# Recognizing a charged sheet on a DUF3168 protein

The site on this DUF3168 domain-containing protein posed a problem of mixed chemistry. Its strands exposed hydrophobic side chains among polar and charged ones, with a basic loop and an acidic loop nearby. A binder had to cover the greasy patches while compensating polar groups for the water they lost.

All structures were computed, and the effect of each replacement was inferred from a model's assessment of the interface, not measured.

Target sequence: MSFDAKGELLTGLKANTHLVTLCTGGFHNRRAKDVNAYPRVVYTEINNSDDEFADNVAISSEVRFQLSVFTDTSSVSKETPIAKEVDEVMKELGYSRYSSIDLYEEDNQVFHKSMRYIKTFN

Starting minibinder, 78 residues: DDDDDDDRYYTEEELEAAARGYRADPIRTLLELARKALARGWPPSEVLLDLLAEFNVDNEVIARDVAPAVYAEYRRRQ

In silico complex, binder last:
């Protein structure tokens, strides 16, 4: 079991040269400092449900991440290529995608694709 | 600089109160948190994604109820 799943994820994203080239706004944990940097990816560890709280010690562990691709009108054509490269990175790290949703913030013309990934450890 | 794990849009007290009320009324609880974050100047799409990850909100609820309401609240504040 990995204790540094966020570190592994960031390292994997940065190691994908094509993704780095496409995602000029960078990769950010939980929030971006420059919310006008497009395209950008924000990754967030998903909090577990209280209903699944059985033991404080991870005997059999899951790690879940949400990865959100943000683009604007000038960069939205890069959303799908970026999402594809993110998918490849997460697959190489042993994650499976279980959710994908497209959202649009009309007032500021912000597009975002939010994807969720899960990895189970022995 | 961010201290990765603790750079949150809400206080710990706010999150604890939300956890207590979430089961009874999830949408109201999420929107109350969103209003506080928006009042603090956080961008609506960033607030939305943090809430969705923090409470592991289901996709249909996101698209139908939460996202439209967060964006509407932001618009009201303009």

Each candidate was made from the baseline, the best design up to that point, and compared with it. Replaced residues always belong to the binder, and their contact partners to the target.

## Helices 3 and 4 against the sheet

The first candidate put glycine in place of Ala67, which grazed target Leu103, and histidine in place of Tyr71, which lay against Tyr104 and Glu105 and hydrogen-bonded to His112. Predicted binding was weaker. No reliable pose emerged, though a smaller ring or a more flexible helix 4 could have been responsible.

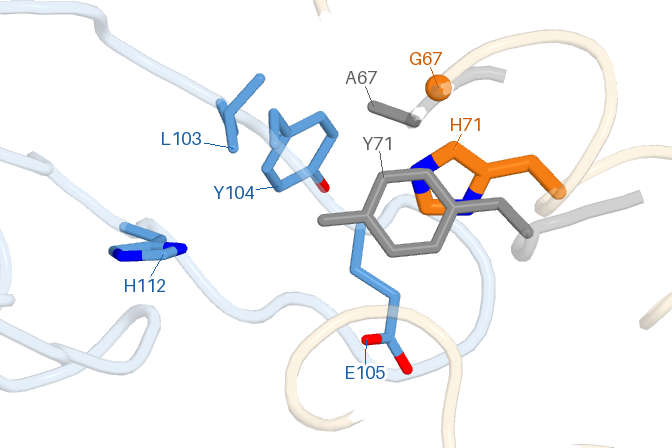
Histidine in place of Tyr71 and glycine in place of Ala67 (old side chains gray, new orange), with target Leu103, Tyr104, Glu105 and His112 in blue. Each close-up shows one of several predicted models, with close polar atoms joined by dashes; only those that persist from model to model count as bonds in the text.

Arginine in place of Pro44 came with leucine in place of Glu46. In helix 3, the proline had rested on target Glu105, while the glutamate paired with Arg40 and touched Phe70. The pair was predicted to impair binding severely. The binder could not be placed with confidence; lost rigidity or lost charge pairing may have contributed.

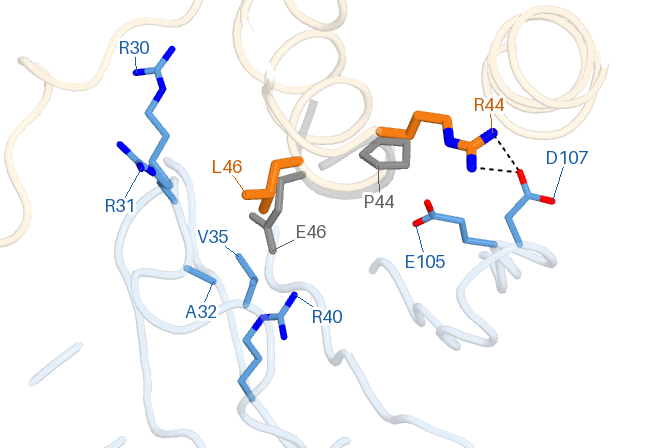
Leucine in place of Glu46 and arginine in place of Pro44, near target Arg40 and Glu105.

Next came lysine in place of Ala19, a helix 1 residue without a stable partner, and histidine in place of Ser45, which touched target Phe70 and hydrogen-bonded to Glu105. Predicted binding was much stronger, and both entered the baseline. His45 hydrogen-bonded to Arg40 and Glu105 while lying against Phe70 and Val110. A polar ring plausibly suited this mixed patch, although its effect was not separated from the lysine's.

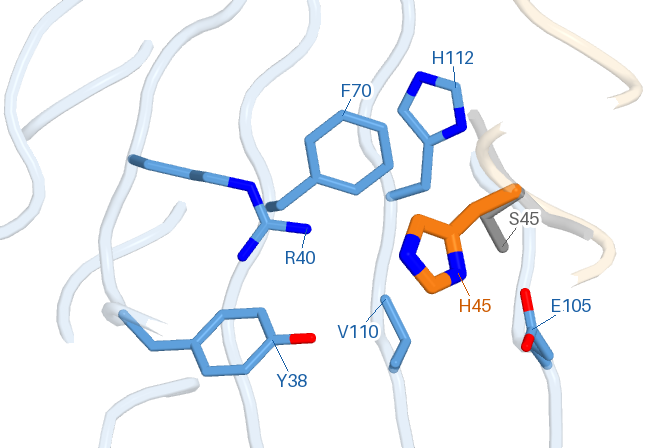
Histidine in place of Ser45, among target Arg40, Phe70, Glu105 and Val110.

## The basic loop and the Phe70 patch

Binder Asp7, in the N-terminal loop, bonded to target Arg31 and Lys33, while Leu49 in helix 3 covered Val42 and Phe70. Asparagine in place of Asp7, with threonine in place of Leu49, was expected to hurt. Asn7 merely leaned on Arg31, and Thr49 made a backbone hydrogen bond to Gln66. Removing negative charge beside the basic loop was one possible cost.

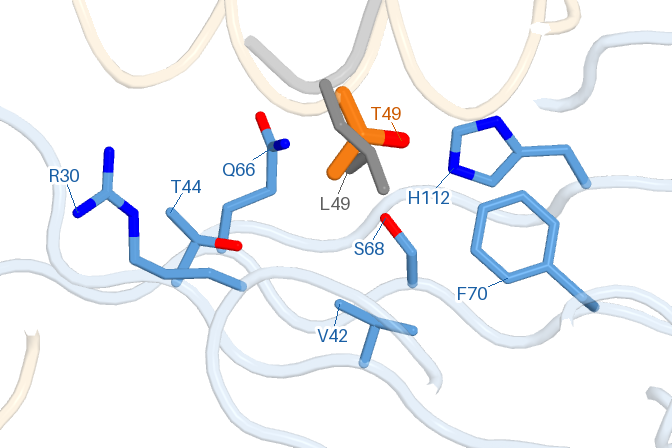
Threonine in place of Leu49, near target Val42, Gln66 and Phe70.

Glutamate in place of Trp42, a loop residue resting on target Lys33, accompanied asparagine in place of His45, the bridge between Arg40 and Glu105. Predicted binding was reduced. Glu42 gained a salt bridge to Arg31, but Asn45 only touched Phe70 and Glu105, suggesting that the amide could not reproduce the ring's hydrogen bonds.

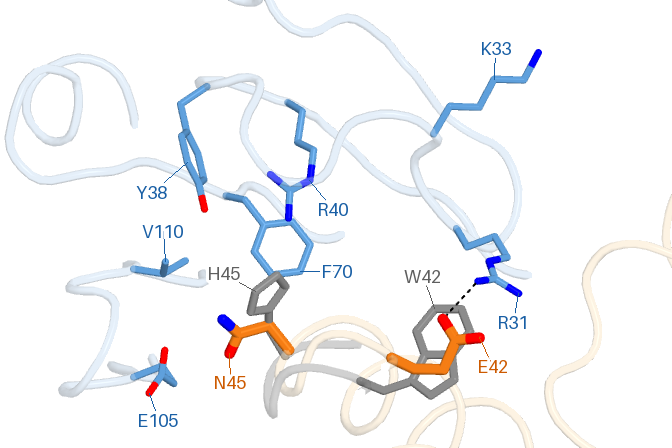
Asparagine in place of His45 and glutamate in place of Trp42, with target Arg31, Phe70 and Glu105.

Another candidate carried tyrosine in place of Asp50, the helix 3 salt-bridge partner of target Arg30, and leucine in place of Ala67, which sat against Leu103. It was predicted to weaken binding greatly. Each larger side chain only brushed its partner, so an ion pair had apparently been traded for unproductive bulk.

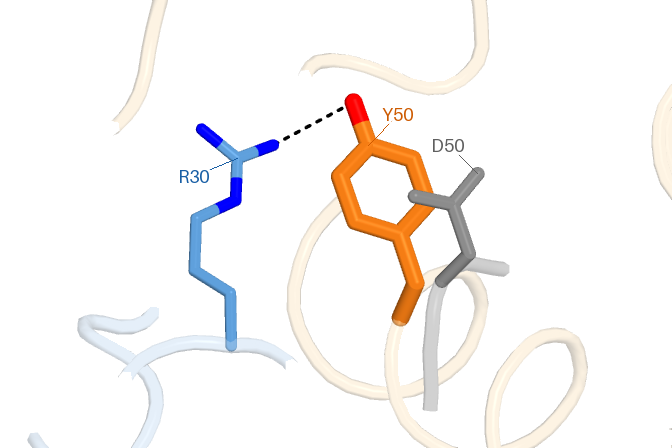
Tyrosine in place of Asp50, beside target Arg30.

## The connecting loop and the acidic edge

Between helices 3 and 4, Asn56 touched target Ile46 and the backbone of Val57 bonded to Arg116. With tyrosine in place of Asn56 and serine in place of Val57, predicted binding was weaker. Tyr56 spread over Ile46, Asn47, Asn48 and Arg64, but binder His45 lost its bond to Arg40. The local gain may have disturbed the fit elsewhere.

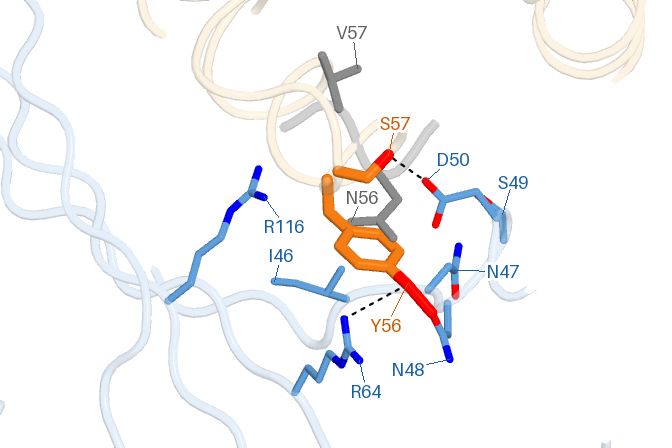
Tyrosine in place of Asn56 and serine in place of Val57, near target Ile46, Arg64 and Arg116.

Proline in place of Asp6, a loop residue with no lasting contact, was combined with methionine in place of Arg75, which paired with target Glu106 and Asp107 from helix 4. This was expected to hurt badly. No dependable pose was obtained, but losing a positive charge opposite the acidic loop was a reasonable explanation.

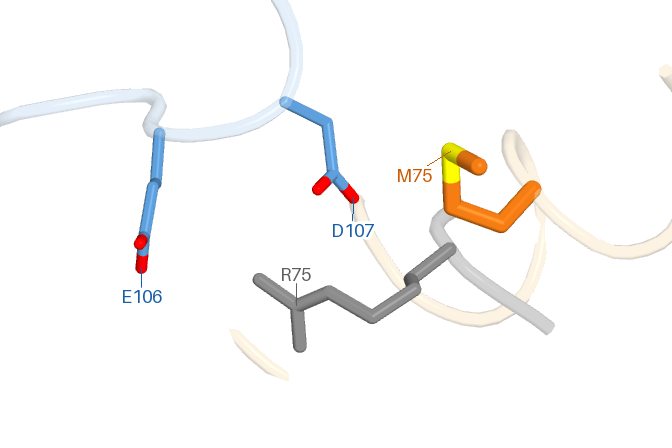
Methionine in place of Arg75, with target Glu106 and Asp107.

Glutamine in place of Glu46, by now only skimming target Arg31 and Ala32, came with leucine in place of Asn59, a helix 4 residue hydrogen-bonded to Ser99, Ser114 and Arg116. Predicted binding was sharply reduced. Gln46 bonded to the Ala32 backbone, while Leu59 covered Ser99, Ser100, Ile101 and Arg116 without hydrogen bonds, probably leaving polar groups unsatisfied.

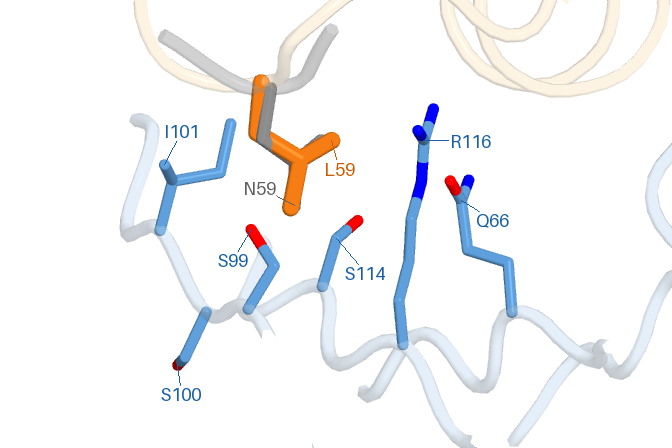
Leucine in place of Asn59, against target Ser99, Ile101, Ser114 and Arg116.

## Helix 3 and its flanking loops

Aspartate in place of His45, whose ring linked target Arg40 and Glu105, was tried with asparagine in place of Asp58, a loop residue at the fringe of Arg116. Predicted binding was far weaker. Asn58 stayed peripheral, whereas Asp45 still touched Phe70 and Val110 but brought its negative charge close to Glu105, a likely source of repulsion.

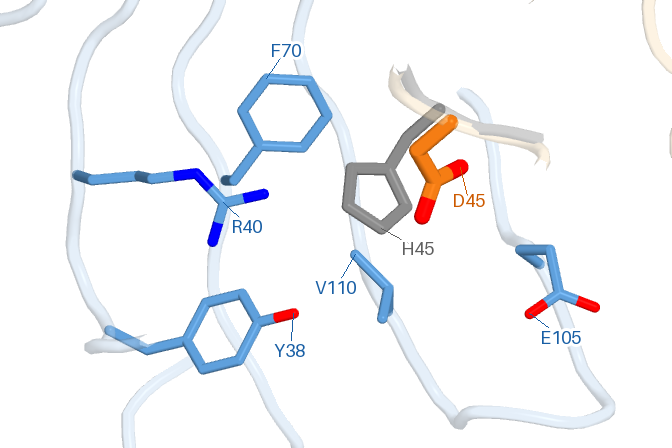
Aspartate in place of His45, near target Arg40, Phe70 and Glu105.

The following candidate had alanine in place of Leu49, which lay over target Val42 and Phe70, and glutamate in place of Asp58, which scarcely reached Arg116. Predicted binding was essentially unchanged, and the baseline was kept. Ala49 bonded to Gln66 through its backbone and Glu58 remained marginal, suggesting that the leucine's bulk was dispensable.

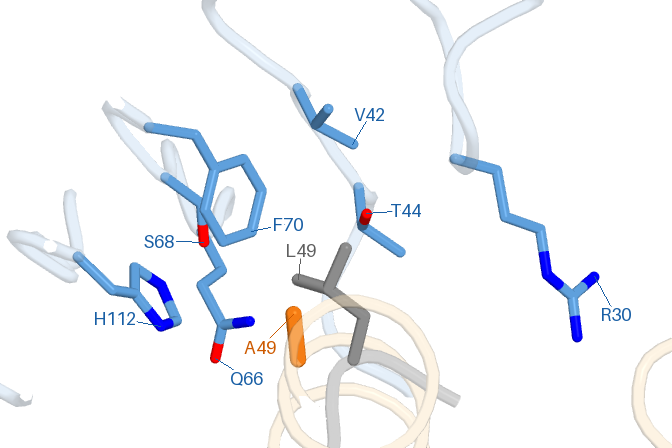
Alanine in place of Leu49, near target Val42, Gln66 and Phe70.

Glutamate in place of Asp7, the partner of target Arg31 and Lys33, was paired with methionine in place of Ile62, which grazed Leu103 and Arg116 from helix 4. Predicted binding stayed about level, and neither was retained. Met62 made only glancing contact and Glu7 had no steady partner, so the aspartate's specific contacts seemed inessential.

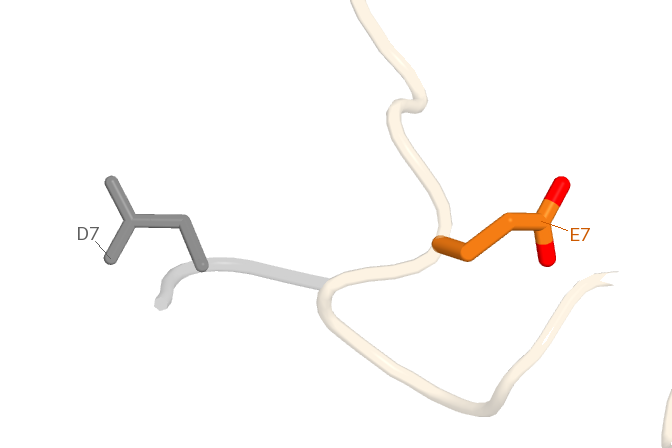
Glutamate in place of Asp7, with the old binder laid onto the new pose and no target residue near enough to draw.

Pro44 rested on target Glu105, and binder Leu52, farther along helix 3, on Ile46 and Gln66. Glycine in place of Pro44 and tyrosine in place of Leu52 were predicted to impair binding greatly. Gly44 bonded to Glu105 and Tyr52 reached Ile101, Ser114 and Arg116, while binder Arg75 lost its bridge to Glu106. Crowding by the ring or loosening by glycine may have outweighed the added contacts.

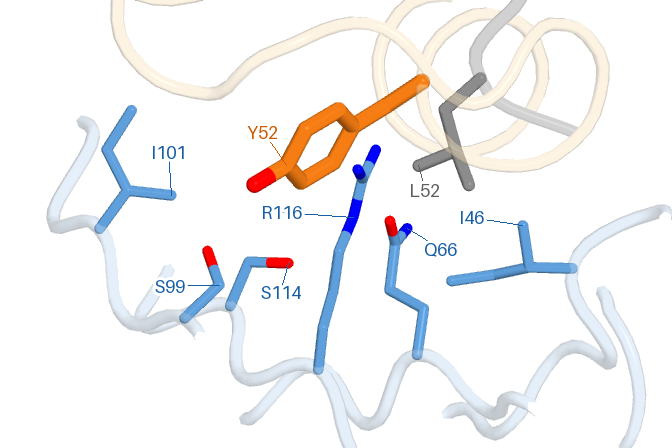
Tyrosine in place of Leu52, among target Gln66, Ile101, Ser114 and Arg116.

Lysine in place of Tyr9, a loop residue lying on target Arg31, came with alanine in place of Leu52, the neighbor of Ile46 and Gln66. The combination was predicted to improve binding and became the baseline. Neither new residue made firm contact, but binder Leu49 gained a backbone bond to Gln66 and binder Ala53 met Thr44. A smaller side chain perhaps let helix 3 settle against the sheet.

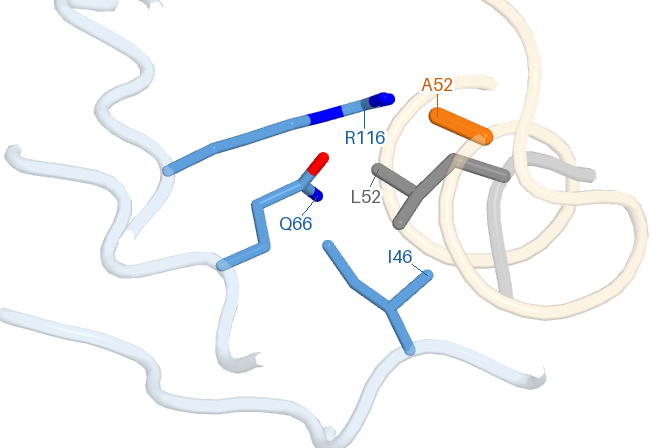
Alanine in place of Leu52, near target Ile46, Gln66 and Arg116.

Threonine in place of Leu49, which contacted target Val42, Phe70 and Gln66, then returned alongside methionine in place of Phe55, a helix 3 residue with no consistent partner. Predicted binding was stronger, and both were carried forward. Thr49 kept only the backbone bond to Gln66, while binder Glu54 regained a salt bridge to Arg30. Since the same threonine had appeared in a less favorable candidate, its companion replacement or the altered baseline probably mattered.

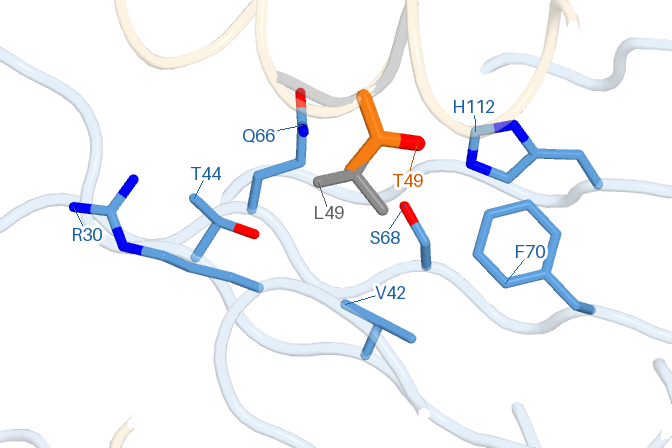
Threonine in place of Leu49, with target Thr44, Gln66, Ser68 and Phe70.

## The Asn108 rim and the Ile101 strand

Glutamate in place of Lys19, which brushed target Asn47, accompanied tyrosine in place of Pro43, a loop residue just reaching Glu105 and Asn108. The pair was predicted to weaken binding. Glu19 had no regular partner and Tyr43 gained packing against Val35 and Asn108, so these contacts did not explain the decline.

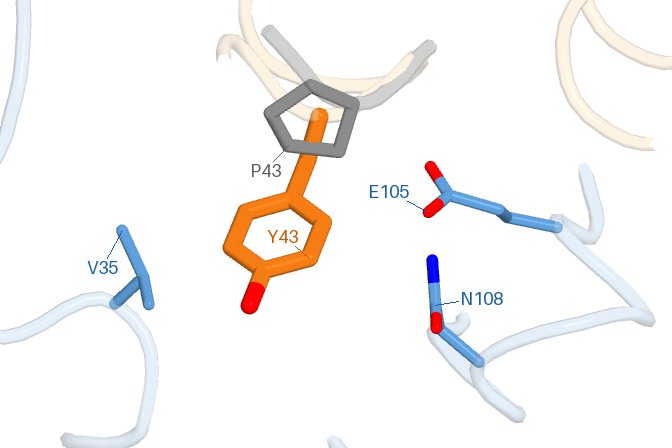
Tyrosine in place of Pro43, near target Val35, Glu105 and Asn108.

Arginine in place of Lys19, still near target Asn47, was tested with phenylalanine in place of Tyr74, which lay against Asp107 and hydrogen-bonded to Asn108 from helix 4. Predicted binding was about the same, and the baseline stood. Arg19 remained peripheral and Phe74 kept the packing without the hydrogen bond, implying that the hydroxyl added little.

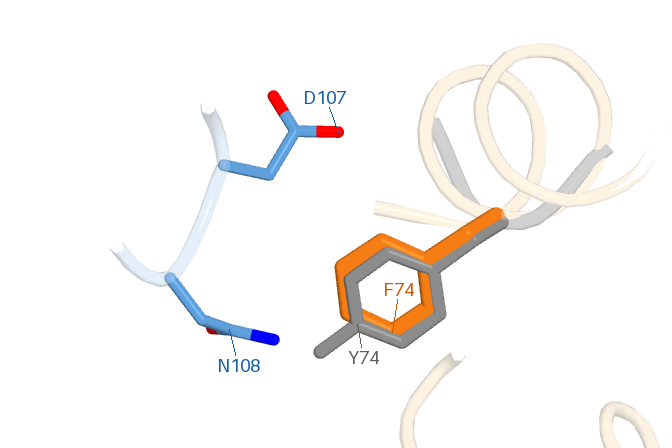
Phenylalanine in place of Tyr74, beside target Asp107 and Asn108.

Tryptophan in place of Asp5, an unengaged loop residue, came with valine in place of Asn59, then hydrogen-bonded to target Ser99 and Arg116. Predicted binding was much weaker. Trp5 only skimmed target Lys6 and Arg30, and Val59 touched Ile101 and Ser114. As with leucine, losing the amide's hydrogen bonds was the likely cost.

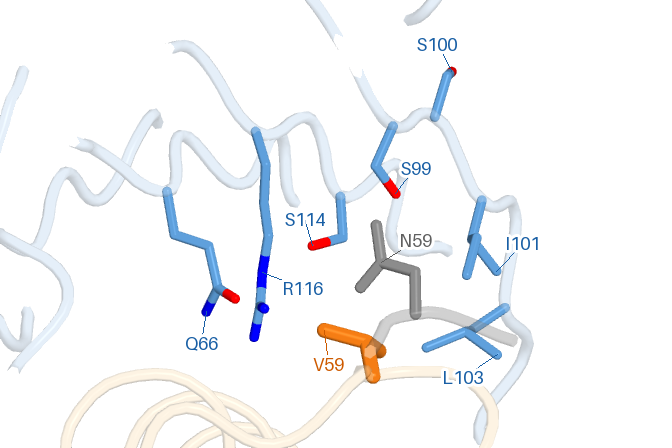
Valine in place of Asn59, among target Ser99, Ile101, Ser114 and Arg116.

Lysine in place of Pro44, which rested on target Glu105, was joined by tryptophan in place of Ala63, which met Ile101 from helix 4. This was expected to hurt greatly. Lys44 hardly engaged the acidic loop, and Trp63 lay on Leu103 and His112 while binder Ile62 left Ile101. The indole may have displaced helix 4, or the proline's rigidity may have been missed.

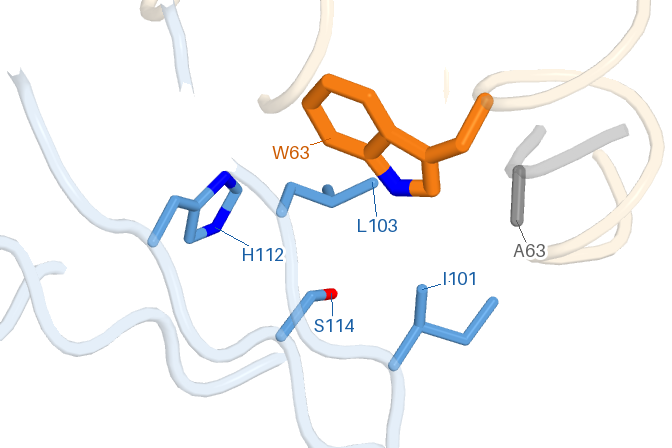
Tryptophan in place of Ala63, near target Ile101, Leu103 and His112.

## The interface as a whole

The best design carried lysine in place of both Tyr9 and Ala19, histidine in place of Ser45, threonine in place of Leu49, alanine in place of Leu52 and methionine in place of Phe55. Its interface was modelled with confidence, and its predicted binding was far stronger than the starting design's.

Final sequence: DDDDDDDRKYTEEELEAAKRGYRADPIRTLLELARKALARGWPPHEVLTDLAAEMNVDNEVIARDVAPAVYAEYRRRQ

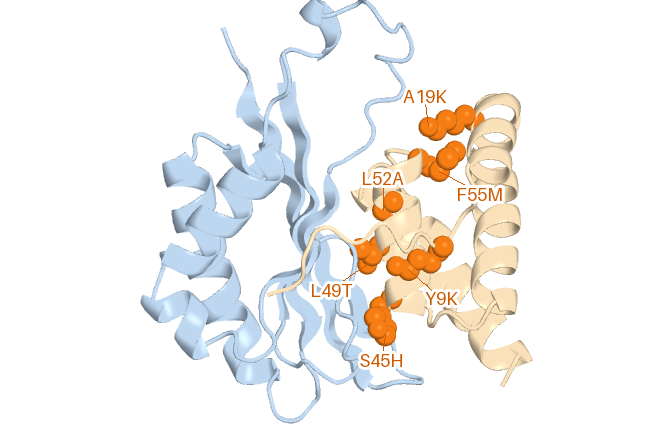
The final complex, with the target pale blue, the binder pale orange and side chains that differ from the start as orange spheres.

Because replacements came in pairs, preferences at single positions remained inferences. The predictions favored polar side chains that could both pack and hydrogen-bond: histidine at binder position 45, against target Phe70, Glu105 and Val110, and asparagine at 59, against Ser99, Ile101 and Arg116. Small residues at binder positions 49 and 52 suited a helix 3 whose backbone bonded to target Gln66 and Asn47. At the edges, the favored designs kept acidic residues near target Arg30 and Arg31, and presented binder Tyr71, an aromatic ring at 74 and Arg75 to the target stretch from Tyr104 to Asn108.

The predictions disfavored aspartate or asparagine at binder position 45, hydrophobic substitutes for Asn59, loss of Pro44 or Arg75, and large aromatics at 50, 52, 56 or 63. Matching the target's polar groups appeared to matter more than covering additional surface.